Variants of a minibinder against the toxin RelE

The target is the addiction module toxin RelE, from the Terrabacteria group.

Target sequence: MSVTFGKRGCEALLRKHPGLKARVAAAVESQIAHGLFKSKFATTERWEGQPIWECRVNEASAGSVRAAFSVRDGTAAVIYLSPTLQKRAFTAELNRFLRRRP

Starting binder sequence: MKLKEDQILLFYNDDVDAFFIKKASGKIERVEVPESFLRKMSPGLLNPELYVDAEFQGVYYRVQRTPEDGNAVFTRLDDQ

Here is the predicted structure of the unmutated complex.
Amino acid sequence: MSVTFGKRGCEALLRKHPGLKARVAAAVESQIAHGLFKSKFATTERWEGQPIWECRVNEASAGSVRAAFSVRDGTAAVIYLSPTLQKRAFTAELNRFLRRRP
Amino acid sequence: MKLKEDQILLFYNDDVDAFFIKKASGKIERVEVPESFLRKMSPGLLNPELYVDAEFQGVYYRVQRTPEDGNAVFTRLDDQ
């Protein structure tokens, strides 16, 4: 299983918290290994035709964050990271991020 | 979502780190889900358009994800 991180959605939080990348990768791998039963859709929008899942990740420096990710062909792509934990607020942030042009 | 009498909804609450089932009556109960079950289900349910048939707690179900939020709905497969 390969986990990638989208630069625009992840870099700012990953720079602030050096241990966060490893914790997010491990959490996403665990979600996928458990059939995504602990994950829910982050939004009704799609990423490259795939559902966008969410999970909560804990890390000593960052505390709790939410990660939005998609899964395709043995690869998980982490699209967006945010310290926003309230689901409706996180979804609104994510939808705004998704509407931005690359 | 409205559940039929032959369905249960499995969902996870990350605030308490536990799985729950919801029945057609609306009753919600905490449930233990073996890791071996989750791993067995994993390949078939990574695609939310697919289903997997499995035994859970002695009962055979068809497991599918809801299109609205991706939670798992278990529909009985036996003659009950």

Every structure here is predicted, and every reported effect comes from a computed assessment of the interface, not from measurement.

Q: If we make Y12D and D15M in the starting binder, our first baseline, is it predicted to hold the target any differently?

A: Yes, its modelled hold weakens. In the baseline, binder Y12 rests against target K38, and binder D15 forms a salt bridge with target R56. The mutant cannot be placed reliably on the target. Losing either the ring or the charge pair could be responsible.

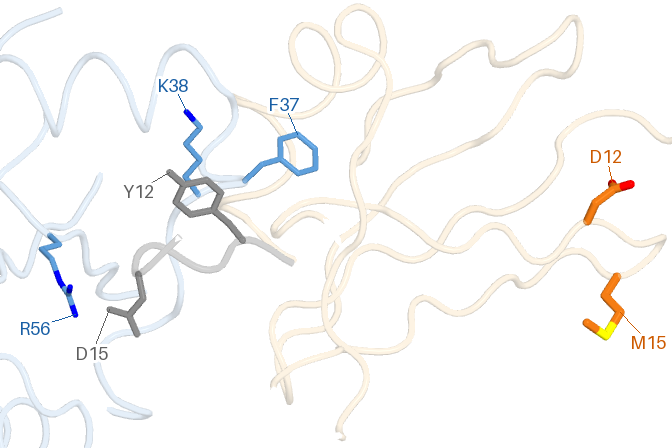
Y12D and D15M near target F37, K38 and R56, with old side chains gray, new ones orange and target residues blue. Each close-up shows one of several predicted models, with close polar atoms joined by dashes; a bond that most other predictions lack is treated as absent in the text.

Q: Do L38M and L46I leave the predicted affinity intact?

A: No, it actually increases greatly. Binder M38 lies against target H34 and F37, as the leucine does. In the same helix, I46 keeps the contacts with target I32 and L36 and adds G35. Elsewhere, binder D17 gains a salt bridge to target K38, while binder R39 and P48 meet target H34 and W53, respectively. The reshaped hydrophobic side chains may seat the helix better, though neither can be credited alone. Both changes enter the baseline.

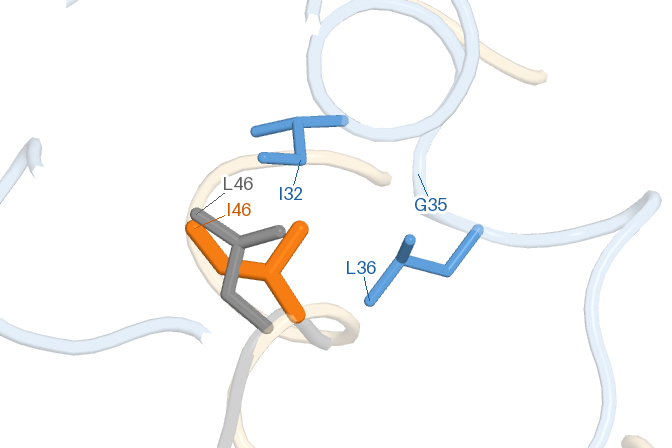
L46I beside target I32, G35 and L36.

Q: Does modelled binding survive R39V and N71W?

A: Yes, and it improves. Binder N71, on a strand, only grazes target K40, whereas W71 lies along target K38, S39 and K40. V39 gives up most of the arginine's contact with target H34, and the binder's own F37 now meets target F37. The broad indole plausibly helps by covering more of the target loop, but this pair does not isolate it. Both changes are carried forward.

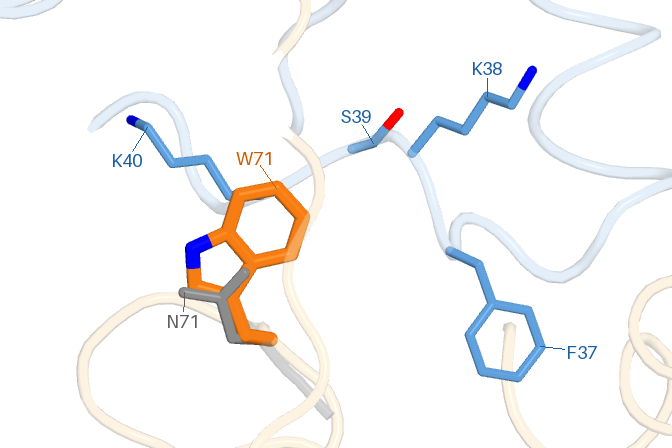
N71W beside target F37, K38, S39 and K40.

Q: With D15M and F37H swapped in, is the binder expected to grip any differently?

A: Yes, it loses much of its predicted grip. Binder M15 still touches target R56 but cannot form the aspartate's salt bridge, and binder H37 loses the phenylalanine's contact with target F37. Binder D14 also loses its bridge to R56, while binder S42 and I46 let go of target I32. Poorer charge pairing and poorer hydrophobic packing may both contribute. The baseline stands.

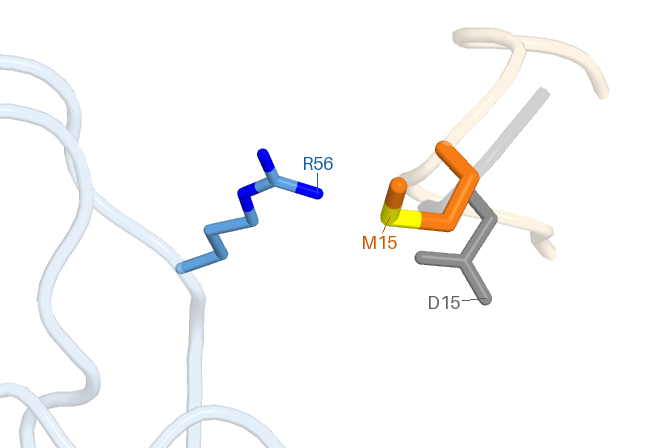
D15M beside target R56.

Q: Does R65S leave the computed affinity intact?

A: No, it drops steeply. From its strand, binder R65 hydrogen bonds to the backbone of target G35 and L36 and leans on target L36 and W53. Serine is probably too short to do either job, and the mutant has no dependable docked arrangement. R65 stays.

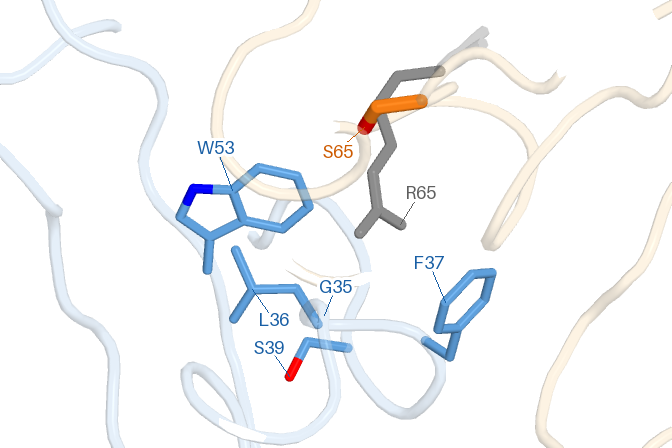
R65S near target G35, L36 and W53.

Q: Does predicted binding survive M38W and E68V intact?

A: No, it weakens sharply. Binder W38 touches target H34 and F37 as methionine does, but binder M41 loses target F37, and binder I46 loses target I32 and G35. This suggests that the bulky ring displaces the helix. V68 also drops a faint loop contact with target F41 and may share the blame. Neither change is kept.

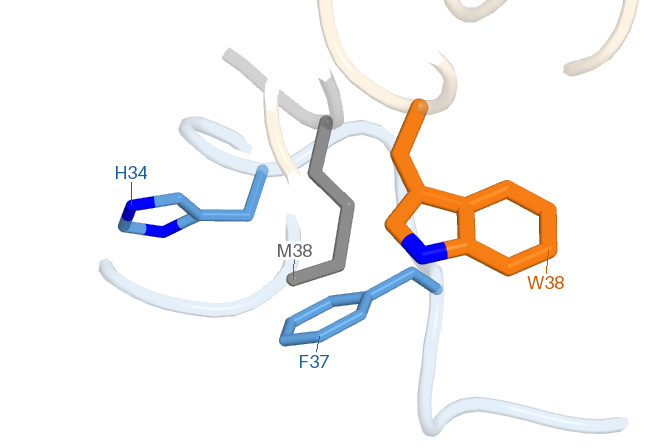
M38W beside target H34 and F37.

Q: If we introduce R65P and E68Q, does the modelled hold differ?

A: Yes, it is far weaker, and the binder's position becomes uncertain. Proline cannot supply the arginine's hydrogen bonds to the target backbone, and it tends to disrupt strands. Given R65S, losing the arginine could suffice, although an effect of E68Q near target F41 cannot be excluded. The baseline is unchanged.

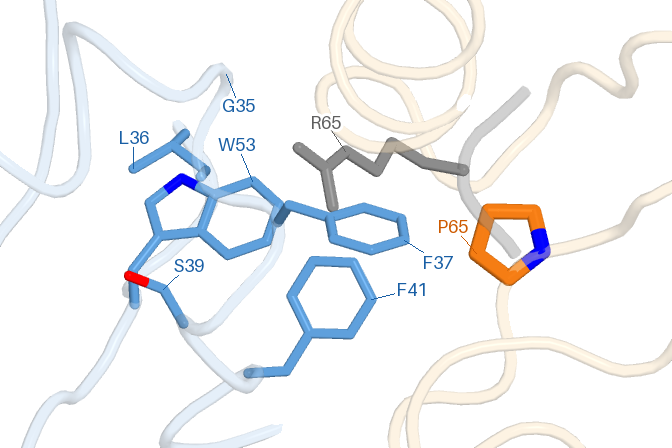
R65P near target G35, L36 and W53.

Q: Do F11Y and M41D preserve the predicted affinity?

A: Yes, it is about the same. Binder position 11 has no stable target contact with either ring. D41 loses the methionine's contact with target F37, and binder S42 loses its hydrogen bond to target I32, while binder I46 trades target G35 for V71. M41 seems dispensable here, perhaps because several other side chains surround target F37. The changes are not adopted.

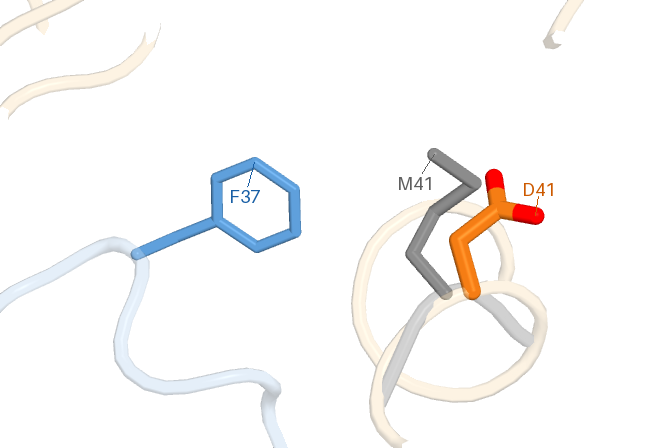
M41D beside target F37.

Q: Does computed binding come through E35S and E68W intact?

A: No, it weakens greatly. In the baseline, E35 on the binder helix touches and hydrogen bonds to target H34, while binder E68 just brushes target F41. Serine may fall short of the histidine, or tryptophan may crowd the loop, but without a trustworthy model of the complex we cannot tell. Both glutamates stay.

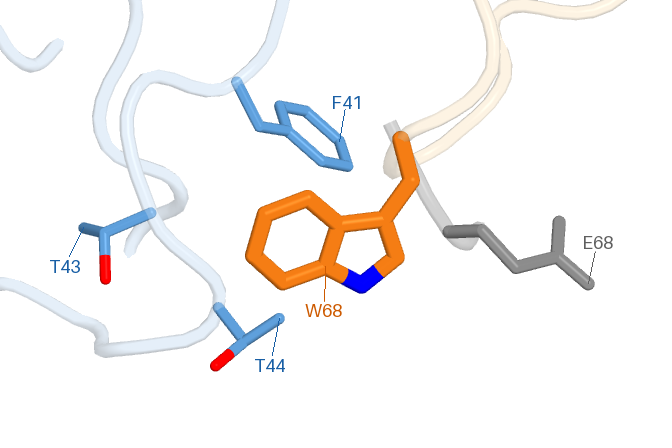
E68W near target F41, T43 and T44.

Q: Is the D14S mutant predicted to hold the target any differently?

A: Yes, its computed hold is much poorer. Binder D14, in a loop, forms salt bridges with target R56 and R66, whereas serine hardly reaches R56. As a lone change, this is good evidence that the arginine pair favors a negative charge here. D14 is retained.

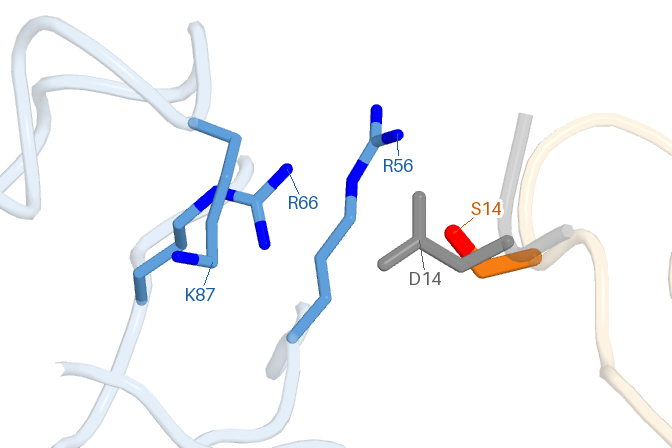
D14S near target R56, R66 and K87.

Q: Do Y12F and L45Q leave the expected affinity intact?

A: No, it falls a long way, and no reliable placement emerges. Binder Y12 normally lies against target K38, and binder L45 against target F37. Phenylalanine removes only a hydroxyl, while glutamine puts a polar amide at a hydrophobic contact. L45Q is the likelier cause on chemical grounds, but the hydroxyl may matter too. Both are set aside.

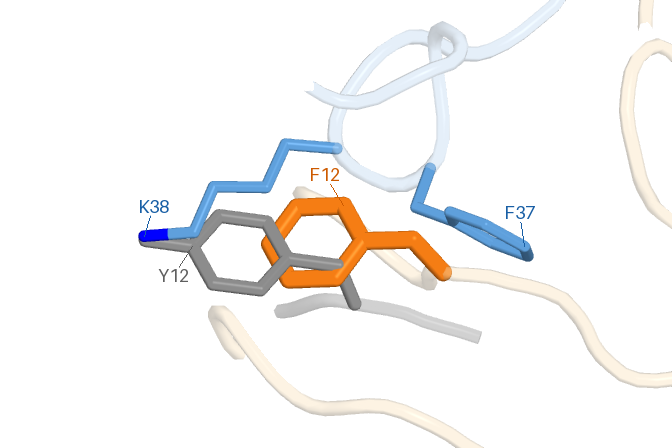
Y12F beside target F37 and K38.

Q: Does modelled binding withstand D14Q and I46M?

A: No, it becomes much weaker. Binder Q14 touches target R56 but forms neither of the aspartate's salt bridges. Binder M46 keeps target I32 and L36 and exchanges G35 for V71, while binder P48 loses target W53. The missing charge fits the D14S result, though M46 may add to the cost. The baseline stands.

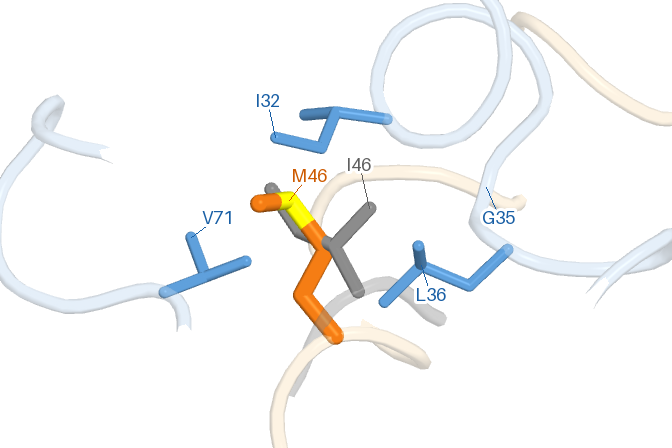
I46M beside target I32, G35, L36 and V71.

Q: If we swap in P48L, does the predicted grip change?

A: Yes, it loosens. Binder L48 keeps the proline's contacts with target P51 and W53 and even adds F41, so the contacts do not explain the loss. Proline's rigidity may help shape this binder loop, and P48 remains.

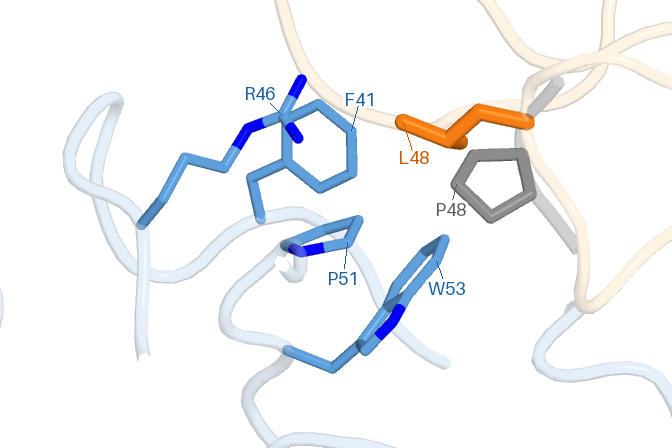
P48L near target F41, P51 and W53.

Q: Is the computed affinity intact after Y12K and M38N?

A: No, it drops heavily, and the model cannot settle where the binder sits. Y12K replaces the ring beside target K38 with a like charge, and M38N offers target H34 and F37 a short polar group in place of methionine. Repulsion and lost packing are both plausible. Neither change is kept.

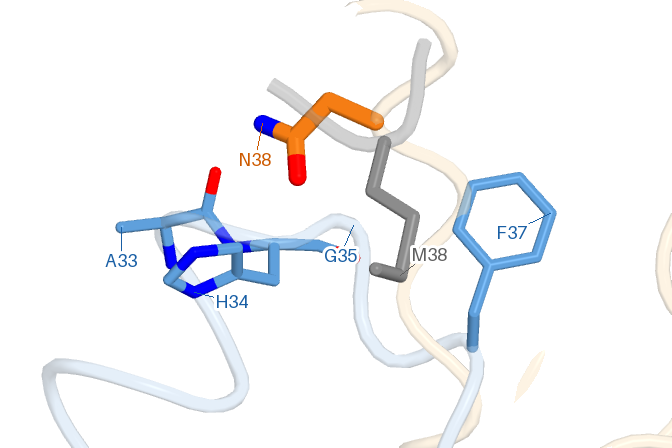
M38N near target H34 and F37.

Q: Does predicted binding survive D15P intact?

A: No, it weakens severely. Proline only skims target R56, where binder D15 makes a salt bridge. Neighboring D14 also loses its bridges to target R56 and R66, so proline may distort the acidic loop as well as remove a charge. D15 stays.

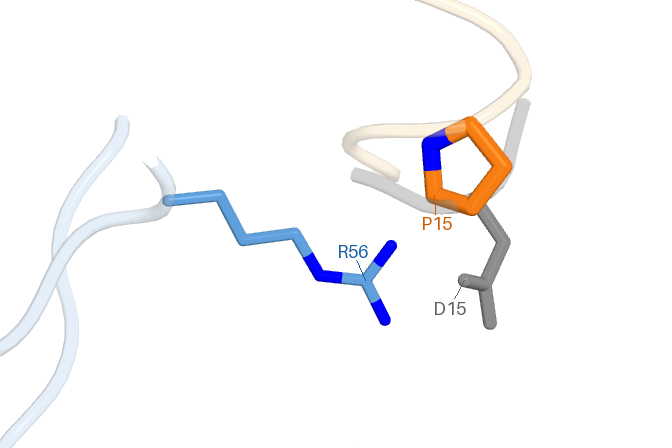
D15P beside target R56.

Q: With T66S, is the binder expected to hold on any differently?

A: Yes, it is predicted to hold on better. Threonine and serine at this strand position both make only glancing contact with target F41, so the contacts offer no explanation. The change joins the baseline.

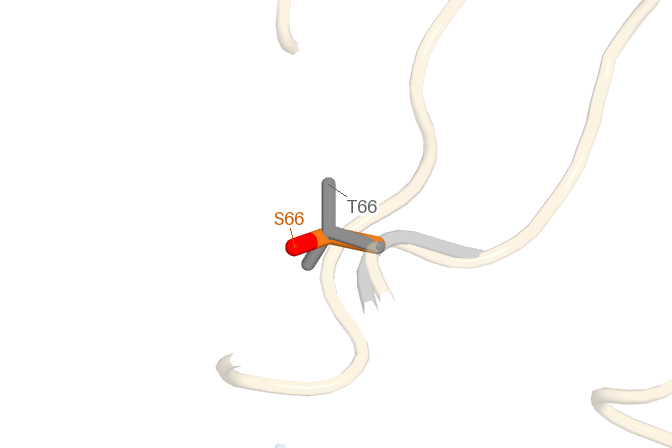
T66S on the binder, with no target residue close enough to draw.

Q: Does W71D leave the modelled affinity intact?

A: No, it drops. Binder D71 makes a salt bridge with target K40 but gives up the tryptophan's packing along target K38, S39 and K40. Broad coverage seems worth more here than a charge pair, so W71 is retained.

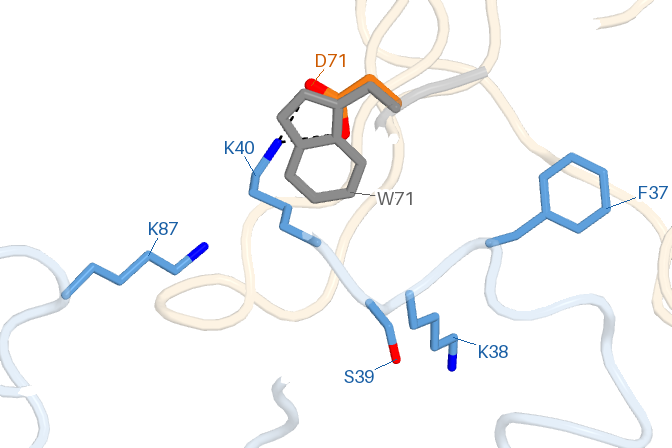
W71D near target K38, S39 and K40.

The best design overall carries L38M, R39V, L46I, T66S and N71W, and is predicted to bind far better than the start.

Final binder sequence: MKLKEDQILLFYNDDVDAFFIKKASGKIERVEVPESFMVKMSPGLINPELYVDAEFQGVYYRVQRSPEDGWAVFTRLDDQ

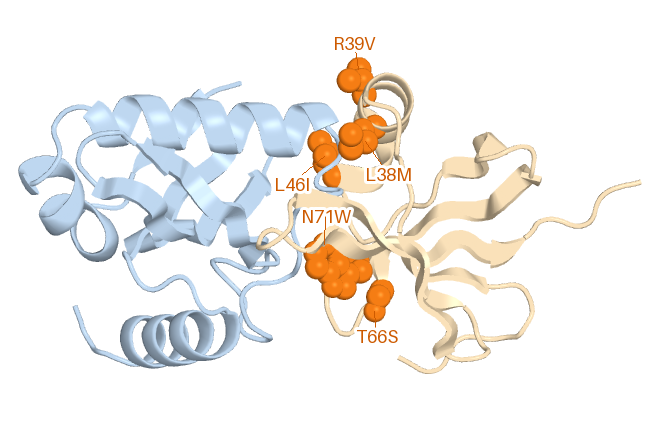
The final complex, with the target pale blue, the binder pale orange and side chains that differ from the start as orange spheres.

The predictions favor a hydrophobic surface around target F37, supplied by binder L10, F19, F37, M38, L45 and A72, with I46 extending it to target I32, G35 and L36. They favor arginine at binder position 65 to bond with the target backbone, and aspartates at 14 and 15 facing the target's R56 and R66 patch. Tryptophan suits position 71, proline 48 and, for unclear reasons, serine 66. Binder Y12 against target K38 and binder E35 against target H34 also look useful, although they, like the tested hydrophobic positions, are only changed in pairs.

The predictions argue against neutralizing the acidic loop, replacing R65, or trading W71 for aspartate. More tentatively, they disfavor a very bulky or polar residue at binder position 38 and polar residues at 37 or 45, while position 41 appears tolerant.